Nanobody variants against an S24 family peptidase

The target, an S24 family peptidase from Thermaceae (possibly one domain of it): MARYRIPVVDAGAGPPMWSEEAEYIVLHIPELRGKSERELFAVRVHGDSMEPTLKERDVVVFWTQGAVEPGRIVAVHVHWDGVVIKRLQRHGDTWYLYSDNPEHPPVPLHEADKVLGVAVNLVRKI

The starting nanobody, numbered sequentially rather than by an antibody scheme: QVQLVESGGGLVQAGGSLRLSCAASGRIVYIFVMGWFRQAPGKEREFVAAIDWFGNKTYYADSVKGRFTISRDNAKNTVYLQMNSLKPEDTAVYYCAAFAIVEEGDRNVVYAYWGQGTQVTVSS

Here is the predicted structure of the unmutated complex.
């Protein structure tokens, strides 16, 4: 049973990779089989734009090698707004970033934006 | 595949200033964070400062707050550390570090990268 030590890249008070308080998520689950630990990173959810699918403080695991397909949840760098978590959709030849919360309107994916990974796991604490 | 190159270290009198630079090169997809650690002889490596591309936030160790300023040049994948009001206890080898997504062959990988270090010596 493989154990995956996955860095959480949005961990609050300091960069999680380099501090004594570095945050990692440790998973040993079948859903990650065949994926390299080096191809995984995790992002903590902030705000309500992906409700009800994702909630504030959920930790979402992303795979850098995941296929970019309509309907997938992605981590994307929006070039003036940092990294956000959205649902990727396609209408004609244009990709859009959807929020699962309908109070947040969709926006087109710009050529300067960069999809960093595709969601493959969710960790939620109660 | 990714290299971090530090520059700007040297010898300076107490109360003086130095500016360190660190340039990241190679097949970089995205940098999550870059920053600086330091290690004095006989001591453990300690965190100094970092800048988080993820929201453009800065972080400082308590021992350097108010004296050191970290900044970045996005176009050059370069981070700078302006060190003012230097003290003898700031004497150390300063290491640049980055956490990034990089291309290794035909795959994207997430990895922590370290420079070789640059010596900073602060004399009384």
């Amino acid at each position: 049973m493989a154990r995956y030590r996955i860095p959480v890249v949005d961990a609050g008070a300091g960069p999680p990779m380099w501090s004594e308080e570095a945050e990692y998520i440790v998973l040993h689950i079948p859903e990650l089989r065949g994926k390299s630990e080096r191809e995984l990173f995790a992002v903590r959810v902030h705000g309500d734009s992906m409700e009800p699918t994702l909630k504030e403080r959920d930790v979402v695991v992303f795979w850098t090698q995941g296929a970019v397909e309509p309907g997938r949840i992605v981590a994307v760098h929006v070039h003036w707004d940092g990294v956000v978590i959205k649902r990727l959709q396609r209408h004609g030849d244009t990709w859009y970033l959807y929020s699962d919360n309908p109070e947040h309107p969709p926006v087109p994916l710009h050529e300067a934006d960069k999809v960093l990974g595709v969601a493959v796991n969710l960790v939620r604490k109660i | 595949q990714v290299q971090l190159v530090e520059s700007g270290g040297g010898l300076v009198q107490a109360g003086g200033s130095l500016r360190l630079s660190c340039a990241a090169s190679g097949r970089i997809v995205y940098i999550f964070v870059m920053g600086w650690f330091r290690q004095a002889p006989g001591k453990e490596r300690e965190f100094v400062a970092a800048i988080d591309w993820f929201g453009n936030k800065t972080y400082y160790a308590d021992s350097v707050k108010g004296r050191f300023t970290i900044s970045r040049d996005n176009a050059k994948n370069t981070v700078y550390l302006q060190m003012n009001s230097l003290k003898p206890e700031d004497t150390a080898v300063y290491y640049c570090a980055a956490f990034a997504i990089v291309e290794e062959g035909d795959r994207n990988v997430v990895y922590a990268y370290w420079g070789q270090g640059t010596q900073v010596t602060v004399s009384s």

All structures and binding effects here are computed predictions, not measurements.

1. Problem: Would I101V, R107K and N108L together be predicted to make the binder better? Solution: Probably not; it looks worse. In the starting CDR3, Ile101 rests against target Thr64 and Leu116, Arg107 forms a salt bridge with target Glu39, and the Asn108 backbone hydrogen-bonds to target Thr64 and Gln65. The variant cannot be placed reliably, so its contacts offer no explanation. The starting sequence remains the working design.

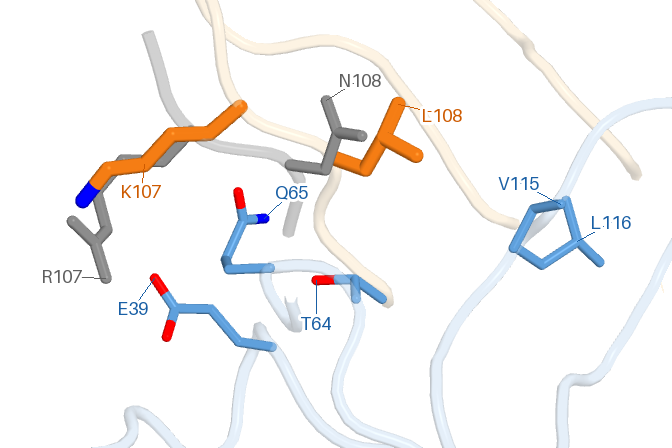
N108L and R107K near target Glu39, Thr64 and Gln65, with old side chains gray, new ones orange and target residues blue. Only one of the repeated predictions is pictured each time, with dashes for its possible hydrogen bonds; the text goes by what most predictions agree on, which may be fewer bonds.

2. Problem: Is the variant with N108L alone expected to keep, gain or lose binding? Solution: It is likely to keep it. Leu108 retains the hydrogen bonds to target Thr64 and Gln65, plausibly because they come from the binder's backbone and need no particular side chain. It also leans on Thr64, with no evident benefit, and the change is not kept.

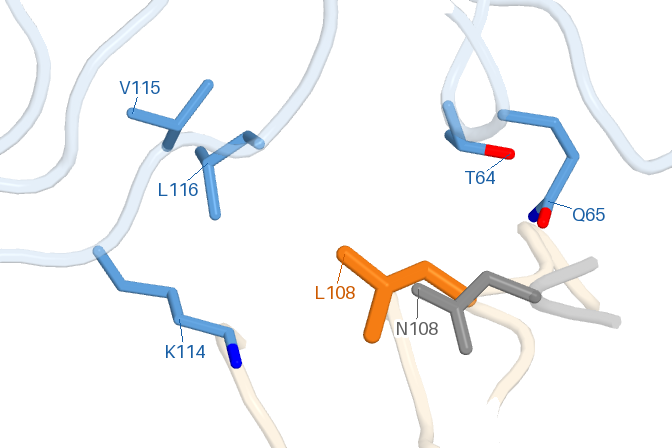
N108L beside target Thr64, Gln65, Lys114 and Leu116.

3. Problem: Is the Y59L variant predicted to improve on the working design? Solution: Yes, it is an improvement. In CDR2, Tyr59 lies across target Gly14 and Pro15, whereas Leu59 meets only Pro15. A smaller hydrophobic side chain may fit this loop more comfortably, though the contacts, which also thin out elsewhere, do not explain the gain. Y59L enters the working design.

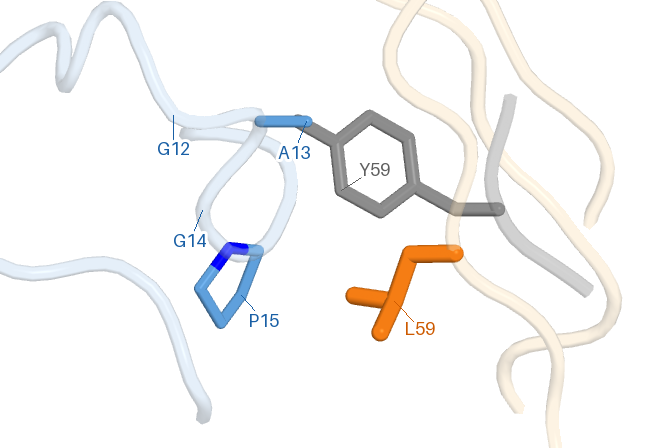
Y59L against the target loop from Gly12 to Pro15.

4. Problem: Do V33I, K57I and I101V leave predicted binding unchanged? Solution: No, it falls sharply. In the working design, Val33 of CDR1 touches target Trp18, Lys57 of CDR2 touches target Gly12, and Ile101 sits against target Phe41 and Leu116. Reshaping these contacts at once may spoil the fit, but no dependable complex emerges to show how. All three changes are dropped.

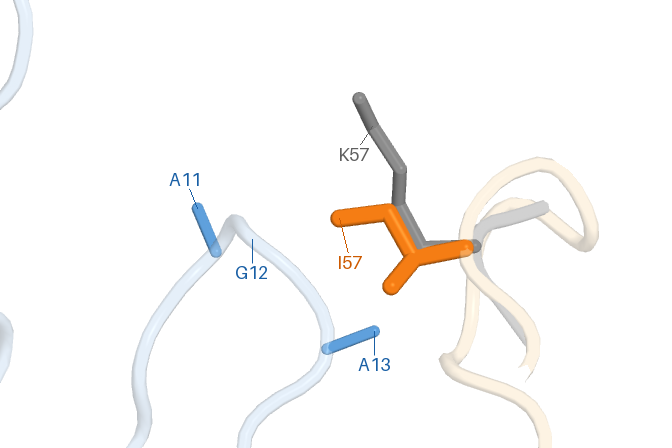
K57I near target Ala11, Gly12 and Ala13, with the variant laid onto the earlier design's pose.

5. Problem: Would R107K alone be expected to make the binder better? Solution: Probably not; it looks worse. Like arginine, Lys107 pairs with target Glu39 and lies against target Gln65, so no lost contact accounts for the decline. Arginine's broad, flat guanidinium group may engage the carboxylate better than lysine's single amine does. Arg107 stays.

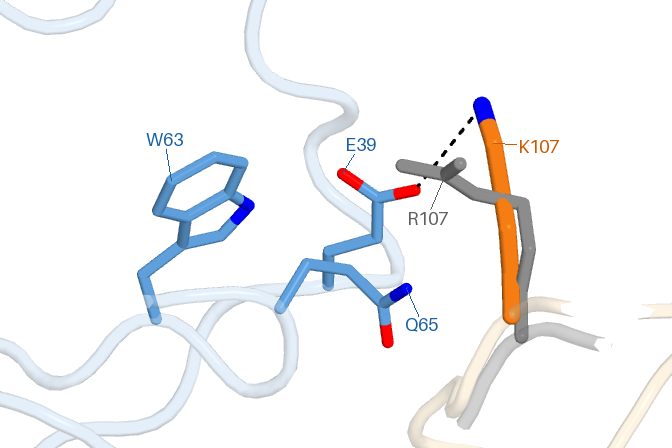
R107K beside target Glu39, Trp63 and Gln65.

6. Problem: Is the variant with F54Y, G55S and N108L expected to keep, gain or lose binding? Solution: It is likely to lose a great deal. Beforehand, Phe54 of CDR2 rests on target Gly82, Gly55 has no lasting contact, and Asn108 bonds through its backbone. Replacing glycine can strain a loop even away from the interface, but the variant's placement is too uncertain to identify a cause. It is set aside.

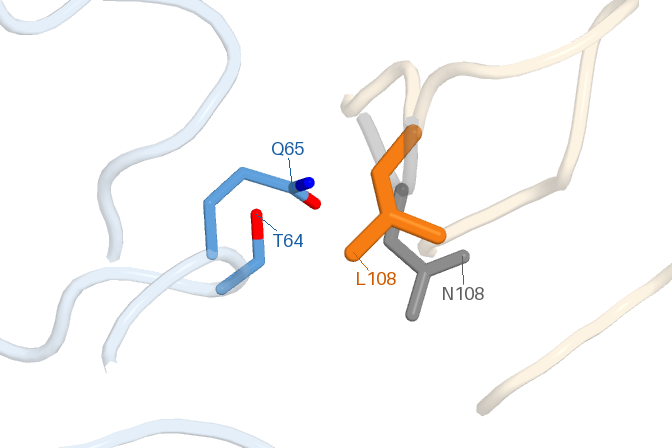
N108L near target Thr64 and Gln65, with the variant laid onto the earlier design's pose.

7. Problem: Is the variant with Y30V and V110I predicted to improve on the working design? Solution: No, it is a large step backward. Tyr30 of CDR1 hydrogen-bonds to target His77 and covers target Val83 and Leu116. Val110 of CDR3 pairs backbone to backbone with target Arg38 and touches target Phe41. Valine lacks tyrosine's ring and hydroxyl, but without a trustworthy structure neither change can be blamed. Both are dropped.

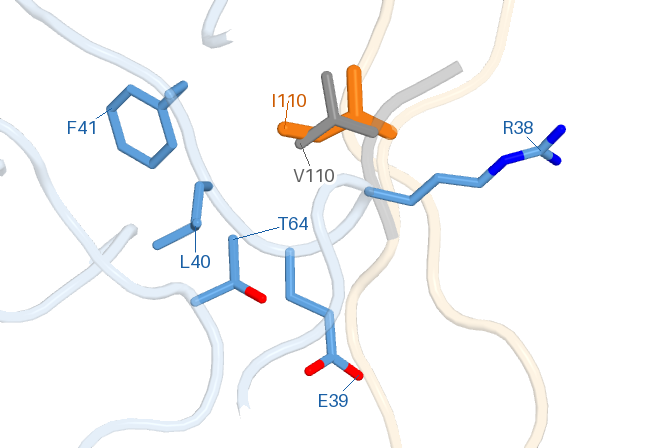
V110I among target Arg38, Leu40, Phe41 and Thr64.

8. Problem: Do V33T and A112N leave predicted binding unchanged? Solution: Yes, essentially unchanged. Thr33, similar in shape to valine, still meets target Trp18. In CDR3, Ala112 only grazes that tryptophan, while Asn112 hydrogen-bonds to it. The changes may each be neutral or may offset one another, and the working design stays as it is.

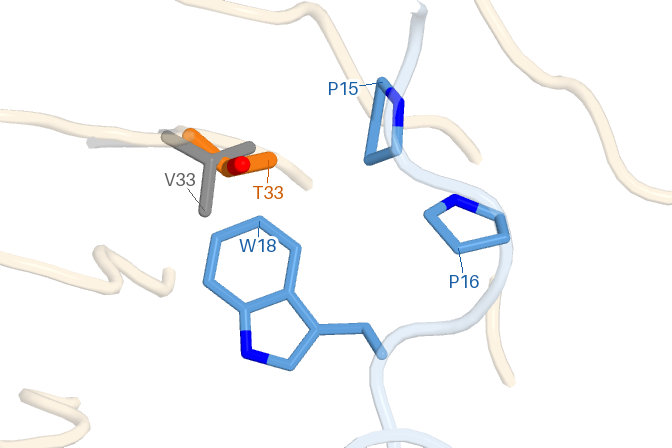
V33T beside target Pro15, Pro16 and Trp18.

9. Problem: Would Y30I be predicted to make the binder better? Solution: Probably not; it looks worse. Ile30 still touches target His77 and Leu116, but loses the hydrogen bond to His77 and the contact with target Val83. Binder Phe32 now reaches Val83 and Leu116, apparently without making up the difference. In this setting tyrosine seems the better fit, and it stays.

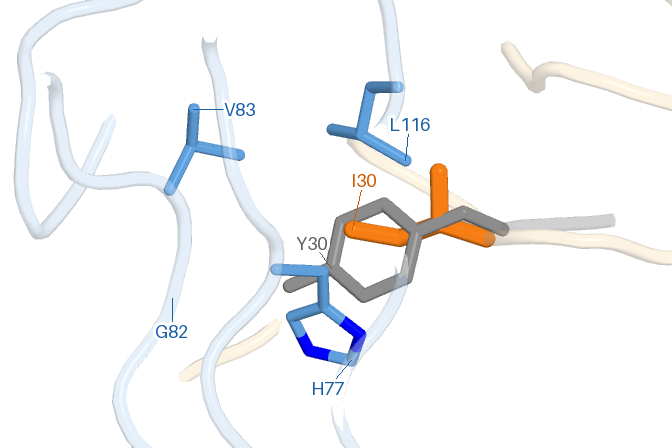
Y30I near target His77, Gly82, Val83 and Leu116.

10. Problem: With Leu59 now in the binder, is the N108L variant expected to keep, gain or lose binding? Solution: It is likely to lose binding. Leu108 preserves the backbone bonds to target Thr64 and Gln65 but adds no packing. Meanwhile, binder Val29 trades its backbone hydrogen bond to target Lys114 for simple contact. The contrast with variant 2 suggests that leucine's effect depends on the rest of the binder. Asn108 stays.

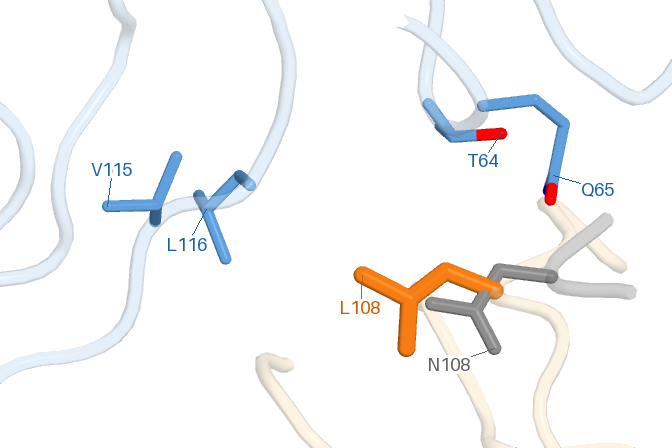
N108L beside target Thr64, Gln65, Val115 and Leu116.

11. Problem: Is the variant with F54Y, V110I and Y111E predicted to improve on the working design? Solution: Yes, it is an improvement. Tyr54 keeps the contact with target Gly82 and adds target His77. Ile110 holds its backbone pairing and extends beyond target Phe41 to Leu40 and Thr64. In CDR3, Glu111 replaces tyrosine's hydrogen bond to target Arg38 with a salt bridge. Fuller packing and complementary charge plausibly help, though their shares cannot be separated. All three are carried forward.

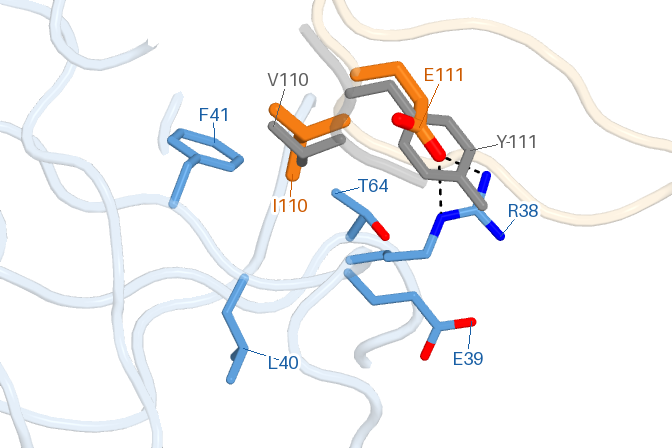
V110I and Y111E among target Arg38, Leu40, Phe41 and Thr64.

12. Problem: Do Y30V, D52K and K57L leave predicted binding unchanged? Solution: No, it goes up. Val30 gives up target Val83 but keeps target His77 and Leu116. In CDR2, Asp52 has no steady partner, whereas Lys52 hydrogen-bonds to the backbone of target Asp10, an acidic residue that may prefer a positive neighbor. Leu57 takes over lysine's contact with target Gly12. Given variants 7 and 9, Val30 may simply be tolerated in this company. All three join the working design.

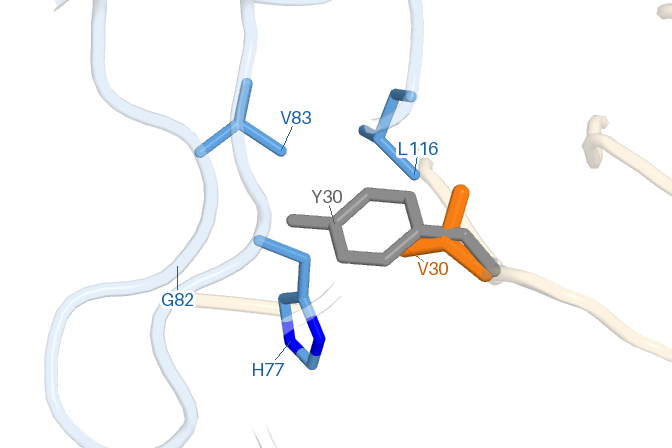
Y30V near target His77, Gly82, Val83 and Leu116.

13. Problem: Would F32I and L57Y be expected to make the binder better? Solution: Probably not; it looks far worse. Ile32 in CDR1 still meets target Val9, but the bulkier Tyr57 leaves target Gly12 for Gly14 and Pro16. Binder Ile101 loses target Phe41, and binder Arg107 comes close to the likewise positive target Arg38. These distant effects suggest that the whole binder sits less favorably. Neither change is kept.

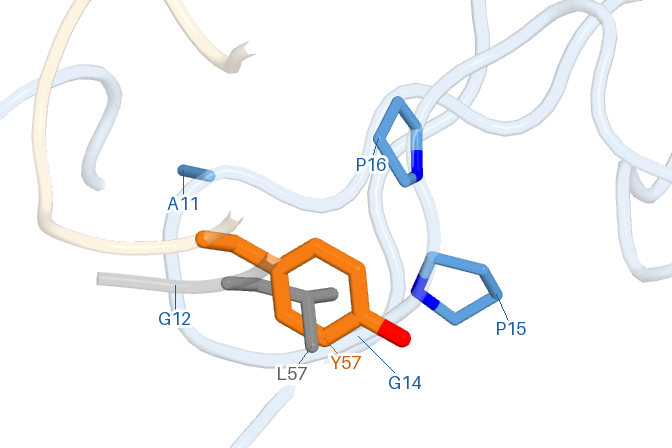
L57Y along the target loop containing Gly12, Gly14 and Pro16.

14. Problem: Is the variant with N108L and I110V expected to keep, gain or lose binding? Solution: It is likely to keep it. Leu108 now nestles against target Thr64, Lys114 and Leu116, and binder Glu103 gains a salt bridge with Lys114. The shorter Val110 keeps its backbone pairing but no longer reaches target Leu40. Gains and losses may cancel, and the working design is unchanged.

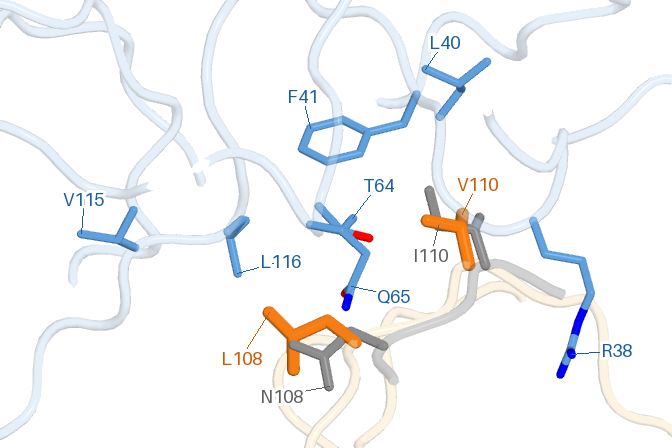
N108L and I110V among target Arg38, Leu40, Phe41, Thr64 and Leu116.

15. Problem: Is the variant with V29F, F32Q and E111R predicted to improve on the working design? Solution: No, it is a large step backward. The changes enlarge Val29, whose backbone bonds to target Lys114, make the residue facing target Val9 polar, and reverse the charge facing target Arg38. Crowding, lost hydrophobic contact or repulsion could each contribute, but the modelled complex is too uncertain to tell. All are dropped.

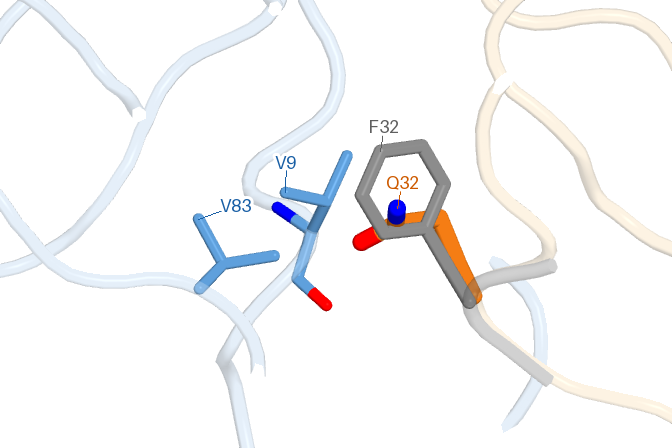
F32Q near target Val9 and Val83, with the variant laid onto the earlier design's pose.

16. Problem: Do N108L and A112N leave predicted binding unchanged? Solution: No, it goes up. Leu108 again fits against target Thr64, Lys114 and Leu116, and the salt bridge from binder Glu103 to Lys114 appears, this time with Ile110 retained. Ala112 only brushes target Met17, whereas Asn112 hydrogen-bonds to target Trp18. Neither change has produced a gain in earlier variants, so the credit belongs to the pair in this background. Both are carried forward.

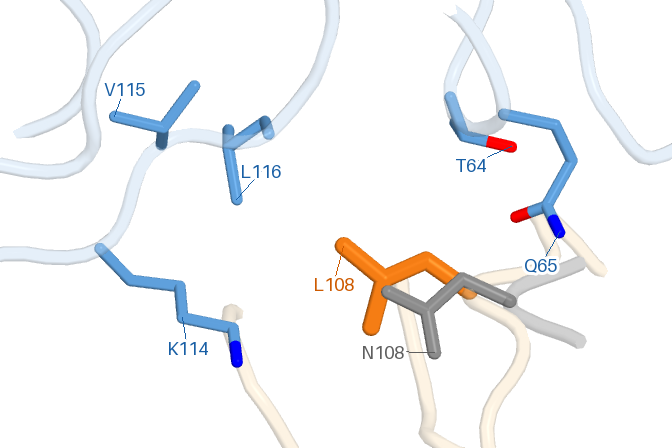
N108L beside target Thr64, Gln65, Lys114 and Leu116.

17. Problem: Would G35K, G55S and R107K be predicted to make the binder better? Solution: Probably not; it looks worse. Gly35, at the end of CDR1, lies just within reach of target Trp18. Lys35 bonds to the backbone of target Met17 and Ser19, but binder Val33, Phe37 and Ala97 all lose Trp18, suggesting that lysine takes the space the ring needs. Ser55 merely skims target Gly12. Lys107 keeps its salt bridge, yet is unfavorable alone in variant 5. None is kept.

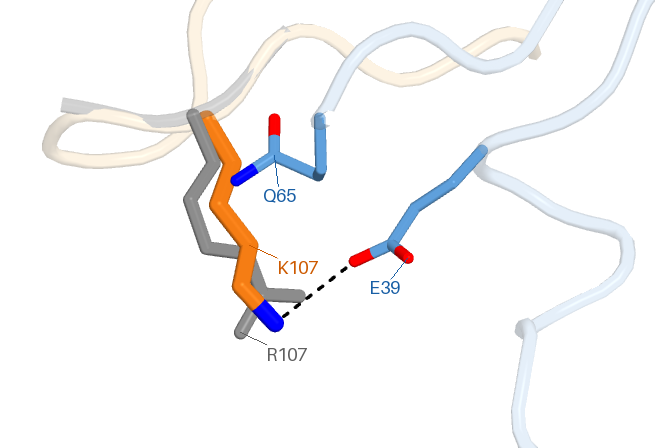
R107K beside target Glu39 and Gln65.

18. Problem: Is the variant with F32L, A50Y and L108D expected to keep, gain or lose binding? Solution: It is likely to lose a great deal. Leu32 still touches target Val9. In CDR2, Tyr50 keeps alanine's contact with target Trp18 and adds a hydrogen bond to the backbone of target Gly14. Asp108 retains the backbone bonds but loses leucine's packing, and binder Glu103 parts from target Lys114. A charge near hydrophobic target Leu116 or extra bulk beside Trp18 may be costly, though neither is isolated. The changes are dropped.

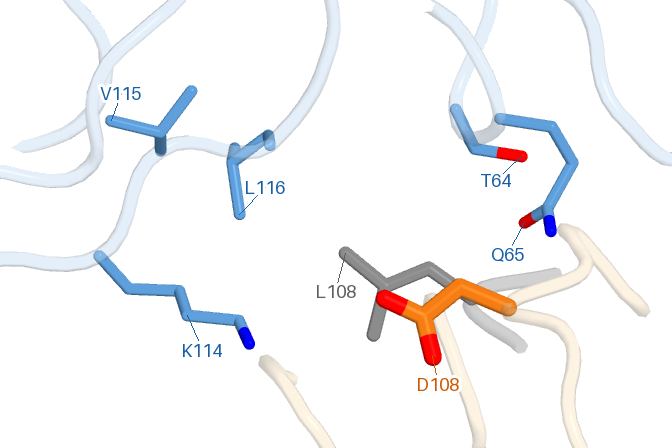
L108D beside target Thr64, Gln65, Lys114 and Leu116.

The best design overall is variant 16, carrying Y30V, D52K, F54Y, K57L, Y59L, N108L, V110I, Y111E and A112N. It is predicted to bind far better than the starting nanobody, with a confidently modelled interface.

Its sequence: QVQLVESGGGLVQAGGSLRLSCAASGRIVVIFVMGWFRQAPGKEREFVAAIKWYGNLTLYADSVKGRFTISRDNAKNTVYLQMNSLKPEDTAVYYCAAFAIVEEGDRLVIENYWGQGTQVTVSS

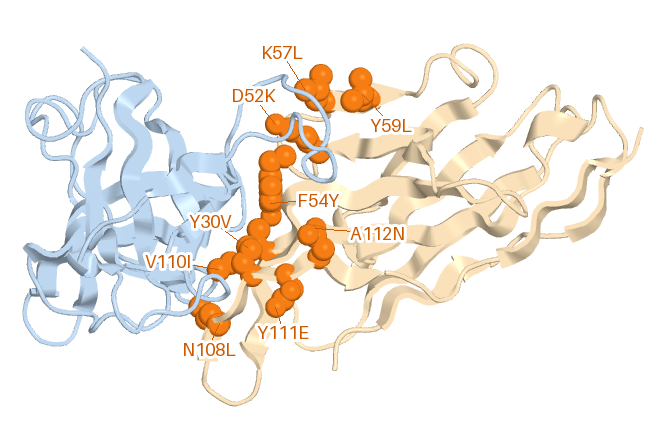
The whole final complex, with the target pale blue, the binder pale orange and side chains that differ from the start as orange spheres.

The predictions favor a CDR3 that matches the target's charges: Glu104 and Glu111 for target Arg38, Glu103 for target Lys114, and arginine rather than lysine at 107 for target Glu39. Backbone hydrogen bonds from binder positions 108 and 110 anchor this loop. Hydrophobic Ile101, Leu108 and Ile110 cover target Leu40, Phe41, Thr64 and Leu116, although leucine at 108 depends on its setting.

They also favor room for target Trp18, framed by binder Val33, Phe37, Ala50 and Ala97, with Gly35 left small and Asn112 supplying a hydrogen bond. Binder Phe32 and Phe99 provide aromatic surface for target Val9, Pro7 and Met17. Near the target's glycine-rich loop, the preferred binder has Lys52 bonding to the backbone and leucines at 57 and 59, while its Val30 and Tyr54 meet target His77.

The predictions argue directly against lysine at binder position 107 and, in the setting tried, isoleucine at 30. With less certainty, because these changes come only in groups, they discourage replacing binder Phe32, Gly55 or Ile101, adding bulk at 29, 35, 50 or 57, and placing a negative charge at 108 or a positive one at 111.